Side-chain swaps in a minibinder against an EthD domain protein

The target is an EthD domain-containing protein from Pseudomonadota, and the sequence shown may be one domain of it. Its binding site is built mainly from helices and strands, and mixes hydrophobic side chains with charged and polar ones.

Target sequence: MRGGRRASCLRLPIKWMTLMAKLVFFLKRKSDITPEQFREHYENSHVRLAQKYIGHLLTGYVRNYPTFAALDPSNVPAGTQPSPHDIGYDAITEMRVKDMAAIEEIGRIFNDPAIQPVLKADERKFLDDKATVMILCDERDTGVAFTQEPTTVLA

Starting minibinder, 94 residues: RRADLYERFPGRRPTALDLTRYLREDSDNSLPGAAFYYAVLLARTFEEVRARRIRDEAGVARVVRRVRERRSGWNVRLTDDDFAVVVRFVADQL

Co-folded model of the target and the binder:
Amino acid sequence: MRGGRRASCLRLPIKWMTLMAKLVFFLKRKSDITPEQFREHYENSHVRLAQKYIGHLLTGYVRNYPTFAALDPSNVPAGTQPSPHDIGYDAITEMRVKDMAAIEEIGRIFNDPAIQPVLKADERKFLDDKATVMILCDERDTGVAFTQEPTTVLA
Amino acid sequence: RRADLYERFPGRRPTALDLTRYLREDSDNSLPGAAFYYAVLLARTFEEVRARRIRDEAGVARVVRRVRERRSGWNVRLTDDDFAVVVRFVADQL
């Protein structure tokens, strides 16, 4: 029964209840602010709001601000110097959660009628929210204890 | 009126990302609220569809309706037209 190749094309989601889940947000700044203004607002305001409302549900909360991007020259406007922001986003944010129940509770909180307007008002100060992408990841972390010494030292 | 999801991608089937972008065009909800809602809606629907061995669109529609109704307190809307697109998307993955 479970051997159908159509089902095996993974149209059905994996079992989220049994996996460590990571959310990744690709955030784009408003067109009228600089990357520096975006970062300042995010770190000093929006991160604090997120910690206030959902920090108890997170096992990791990381913001990555691009400092370098290796881009195909065809993806960089002619006559301009490449910028790491040419990837189309100004931050890549990771939220690690324990399970799908945590994801659902974050969803409930972010859609709570009392909380959502507060978050939306802060987002309007720095985000192009229509350009933002969220992905859900099956995170595979090898960990630091897996690190081996360089082979060139001991060969 | 905007083109239907399945009319936008000649030569390939819509992905979950295509669906999410399509649904966001109709949404005034904040991101990430809308993104979480769509992720939860799809995940819980696929979970129940698999667990109940649902194989037809009518069954999928009942599941999507139930998942949506259990979250009626969420400050997010899914229009009837968008509901139908979600049902079709899930049914196409069976």

All structures and outcomes here come from computation, with nothing measured in the laboratory. Each step makes one or more swaps in the baseline, the best design so far.

Step 1. Binder Leu94, at the end of the chain, has no lasting contact with the target. What does L94K do?

Result: Predicted binding is about the same, and the starting design remains the baseline. Lysine makes no lasting contact either, which probably explains why the added charge matters little.

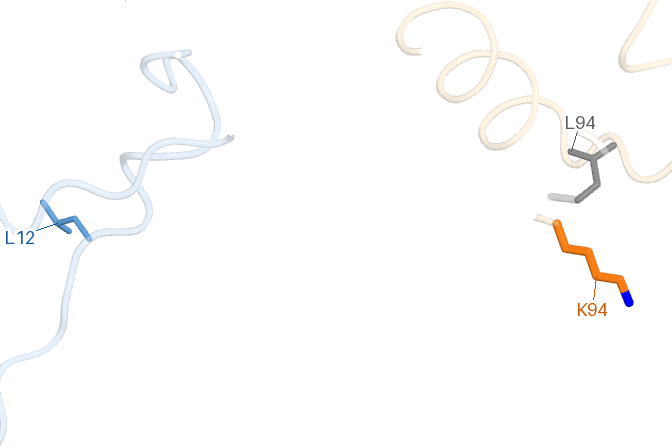
L94K with target Leu12, showing the old side chain in gray, the new in orange and the target in blue. Each close-up shows one of several predicted models, with close polar atoms joined by dashes; the text follows the consensus of the predictions, so the two can differ.

Step 2. In binder helix 2, Val40 rests against target Met100 and Glu104, while Glu47 grazes target Met17. How does V40I+E47D fare?

Result: The pair is predicted to boost binding and becomes the baseline. Ile40 meets target Ile103 and Glu104, and Asp47 lies against target Trp16, although binder Trp74 loses touch with Glu104. Isoleucine's extra carbon may fill the hydrophobic surface better, but neither swap can be credited alone.

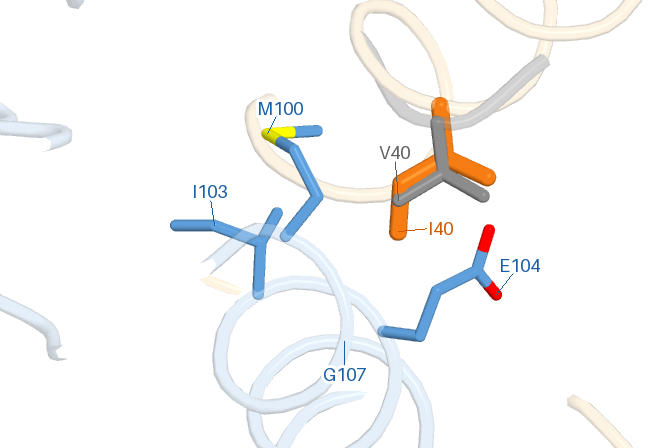
V40I with target Met100, Ile103, Glu104 and Gly107.

Step 3. Binder Pro32, near the start of helix 2, sits against target Phe110 and Glu123. What follows from P32A?

Result: The design ranks higher, and the swap is kept. Ala32 retains the Phe110 contact and forms a backbone hydrogen bond to Glu123. A likely reason is that alanine has the backbone NH that proline lacks, a natural partner for a carboxylate.

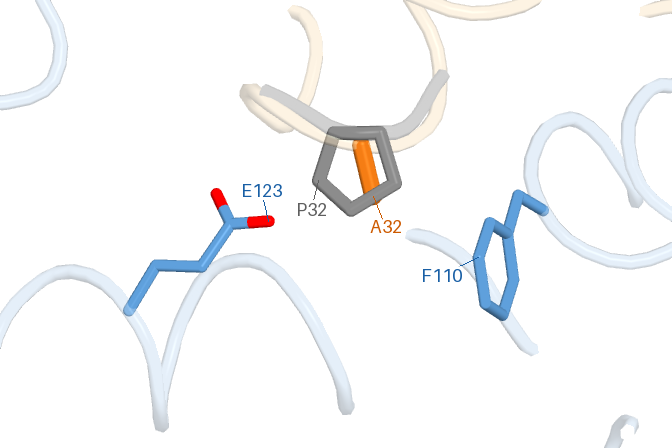
P32A with target Phe110 and Glu123.

Step 4. Arg24 in binder helix 1 forms a salt bridge with target Asp129 and a backbone hydrogen bond to the like-charged Lys130. Gly33 in helix 2 bonds through its backbone to target Asn111. What is the effect of R24E+G33I?

Result: There is a large predicted loss, so both swaps are dropped. The binder shifts, and despite new hydrogen bonds elsewhere, Glu24 only grazes Lys130, Ile33 merely brushes its target neighbors, and binder Ala32 leaves target Phe110. Charge reversal near Asp129 and crowding where glycine sat are both plausible causes, which this step cannot separate.

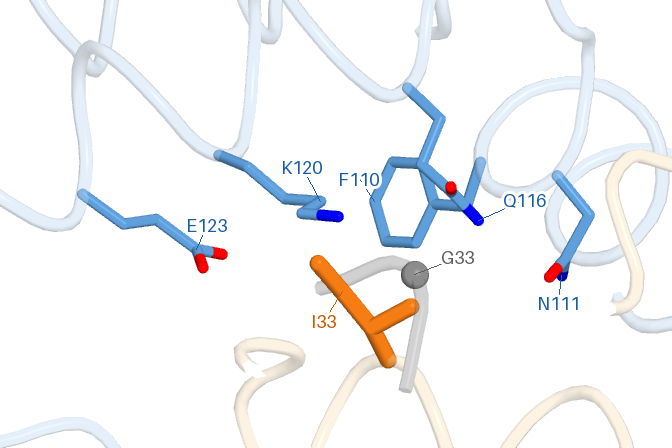
G33I with target Phe110, Asn111, Gln116, Lys120 and Glu123.

Step 5. Arg70 in binder helix 3 has no regular partner on the target. How does R70E compare with the baseline?

Result: It ranks about level and is not kept. Glu70 also finds no partner, suggesting that charge here has little bearing on the interface.

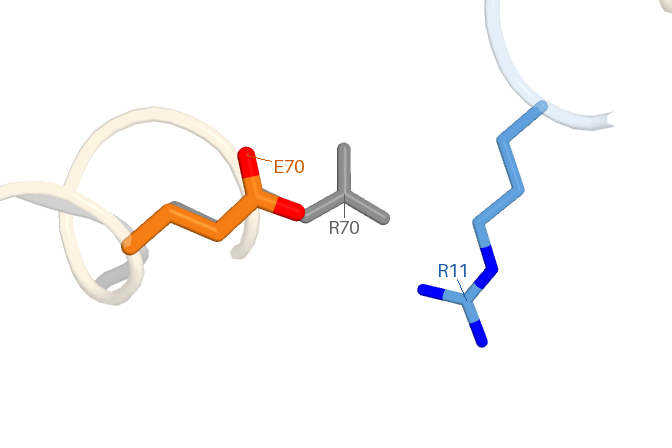
R70E with target Arg11.

Step 6. Ala39 in binder helix 2 only just reaches target Met134. What happens with A39L?

Result: A predicted gain makes this the new baseline. Leu39 settles against Met134, which lies on a target strand. The longer nonpolar side chain probably buries surface that alanine leaves uncovered.

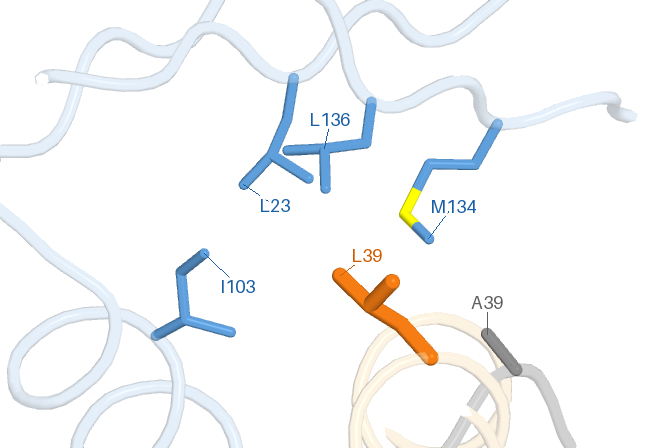
A39L with target Leu23, Ile103, Met134 and Leu136.

Step 7. Binder Arg55 lies in a loop and makes no persistent contact with the target. What does R55A do?

Result: It is predicted to diminish binding sharply and is discarded. The binder can no longer be placed reliably on the target. Interface contacts do not explain this, though arginine may support the binder's own fold.

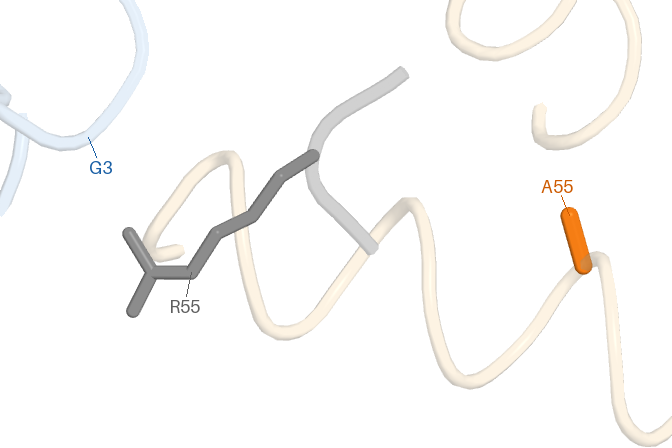
R55A laid onto the baseline's pose, with target Gly3.

Step 8. Ile40 in binder helix 2 touches target Ile103 and Glu104. Where does I40L rank?

Result: It ranks lower, so isoleucine stays. Leu40 keeps the Ile103 contact but loses Glu104, and contacts elsewhere rearrange. Since the two side chains are the same size, the difference probably lies in where they branch.

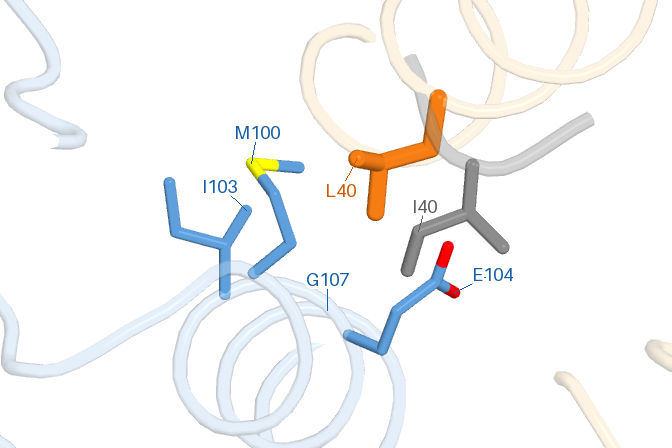
I40L with target Met100, Ile103, Glu104 and Gly107.

Step 9. Arg71 in binder helix 3 forms a salt bridge with target Glu104. What comes of R71E?

Result: The swap brings a predicted loss and is set aside. Glu71 has no stable target contact, and new hydrogen bonds from binder Asn29 do not make up the difference. The likely cause is that Glu104 loses a partner and faces a like charge instead.

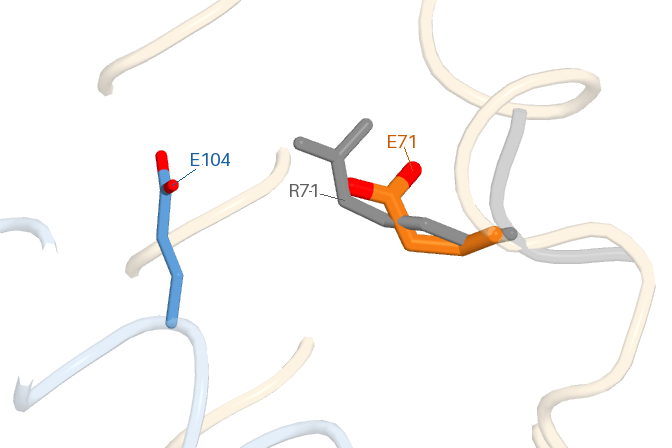
R71E with target Glu104.

Step 10. Binder Ser30, in the loop before helix 2, nestles against target Gln116, Leu119 and Lys120. How does S30T fare?

Result: It is predicted to diminish binding, and serine stays. Thr30 keeps Gln116 and Lys120 but loses Leu119, while binder Asn29 and Leu31 lose packing against target Gln116 and Asp129, respectively. The added methyl group may fit this loop poorly.

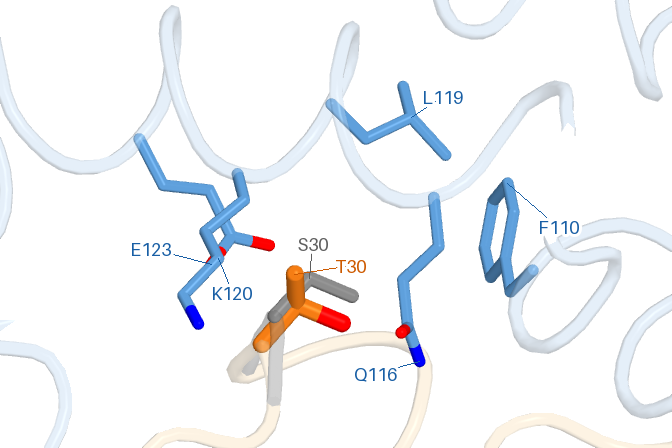
S30T with target Phe110, Gln116, Leu119, Lys120 and Glu123.

Step 11. Ala91 in binder helix 4 makes no sustained target contact. What is the effect of A91E?

Result: The ranking hardly moves, and the baseline stands. Glu91 does not engage the target. Elsewhere, gains such as a salt bridge from binder Asp28 to target Arg124 may offset lost packing by binder Asn29 and Ser30. Those same losses occur with S30T, so they may not fully explain that outcome.

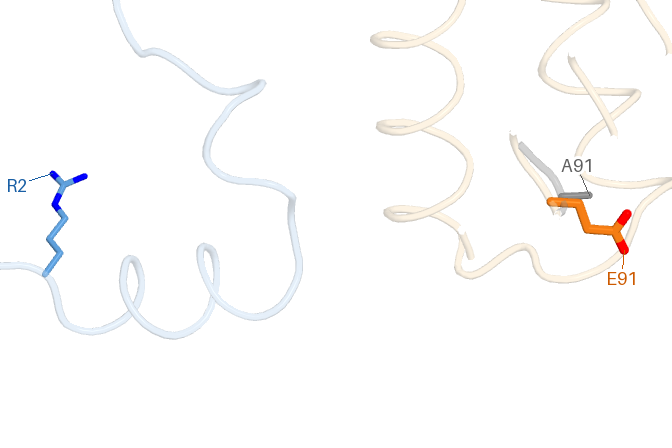
A91E with target Arg2.

Step 12. Binder Ile40 still lies against target Ile103 and Glu104. What happens with I40Y?

Result: The design ranks far lower and is dropped. Tyr40 keeps Glu104 and reaches target Trp16, but gives up Ile103. The long aromatic side chain probably cannot fit where the compact isoleucine does.

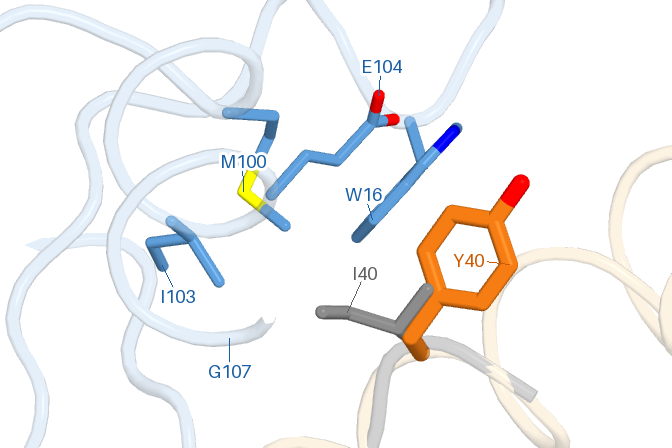
I40Y with target Trp16, Met100, Ile103, Glu104 and Gly107.

Step 13. Leu31 in binder helix 2 touches target Asp129 and Thr132 and bonds through its backbone to Glu123. Binder Arg71 pairs with target Glu104. What does L31V+R71Y do?

Result: Predicted binding is essentially unchanged, and neither swap is carried forward. Val31 keeps leucine's contacts and adds packing against target Glu123 and Leu127. Tyr71 lies against Glu104 and hydrogen-bonds to it, while binder Arg44 loses its packing there. A neutral donor may be able to replace the salt bridge, or the swaps may offset each other.

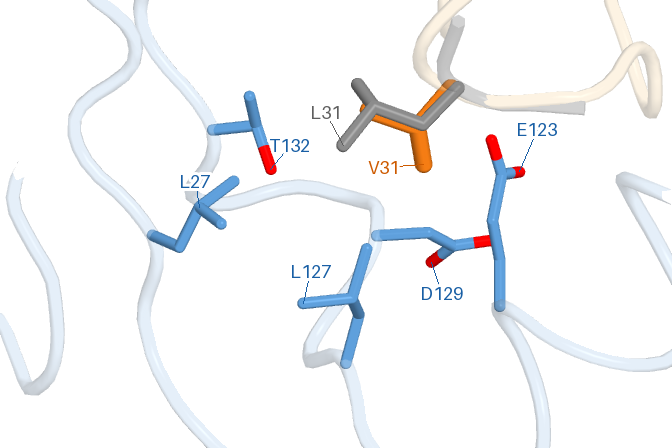
L31V with target Leu27, Glu123, Leu127, Asp129 and Thr132.

Step 14. Glu57 in binder helix 3 sits away from the target. Where does E57K rank?

Result: It roughly ties with the baseline, which is retained. Lys57 is also out of contact, presumably too distant for its charge to matter.

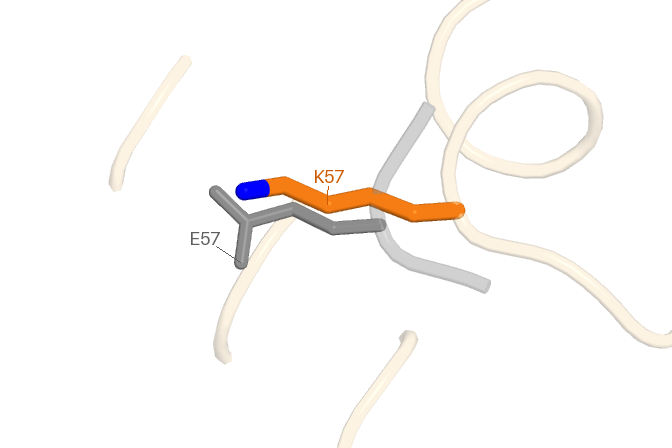
Close-up of E57K, with no target residue near enough to draw.

Step 15. Ala34 in binder helix 2 lightly brushes target Asn111, and binder Arg55 has no consistent target contact from its loop. How does A34E+R55M fare?

Result: The predicted loss is large, no dependable binding arrangement emerges, and the pair is discarded. Because R55A alone behaves similarly, removing Arg55 may be enough to cause this. The separate effect of Glu34 is unknown.

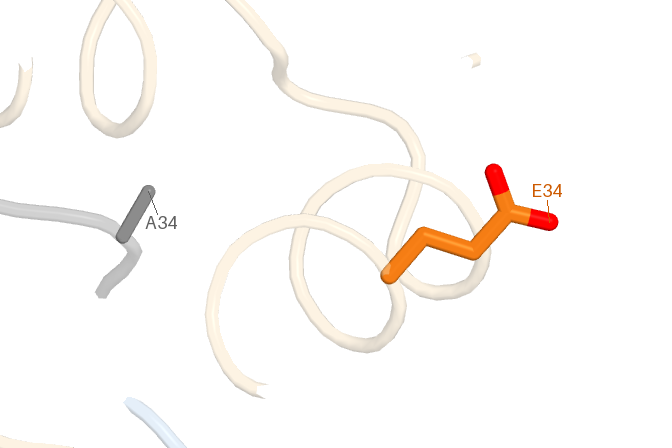
A34E laid onto the baseline's pose, with no target residue near enough to draw.

The best design overall carries P32A+A39L+V40I+E47D. It ranks far higher than the start, and its interface is predicted with confidence.

Final sequence: RRADLYERFPGRRPTALDLTRYLREDSDNSLAGAAFYYLILLARTFDEVRARRIRDEAGVARVVRRVRERRSGWNVRLTDDDFAVVVRFVADQL

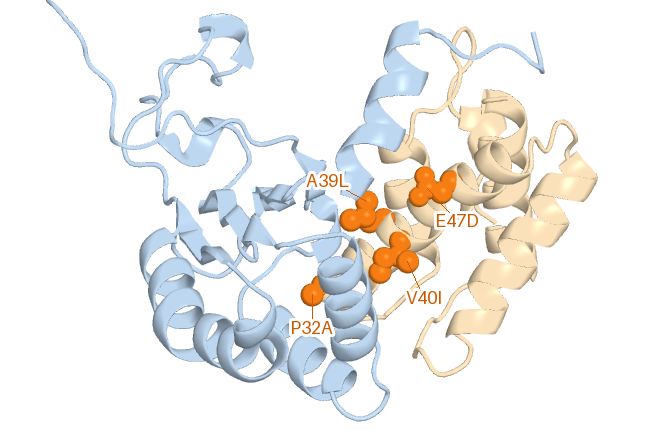
The final complex, with the target in pale blue, the binder in pale orange and side chains that differ from the start as orange spheres.

Against this target, the predictions favor a closely fitted hydrophobic face on binder helix 2. Phe36, never swapped here, sits at its center among target Leu23, Phe25, Ile103, Ile106, Gly107 and Phe110. Around it, the preferred binder residues are alanine at 32, whose backbone bonds to target Glu123, leucine at 39 to reach target Met134, and isoleucine at 40 against target Ile103 and Glu104. Binder Asp47 ends up beside target Met17, though its own contribution is unresolved.

The predictions also favor complementary partners for the target's polar residues. Binder Arg44 and Arg71 pair with target Glu104, and binder Arg24 with target Asp129. In the binder's loops, Asp28 pairs with target Lys120, a small serine suits position 30, and Trp74 and Asn75 meet the surface around target Asn111.

The swaps to avoid, by the same predictions, are leucine or tyrosine at binder position 40, glutamate at 71, threonine at 30 and the combination R24E+G33I. Positions 57, 70, 91 and 94 tolerate the charge changes tried but offer no clear predicted gain. Arg55 is best left in place, even though it makes no lasting contact with the target.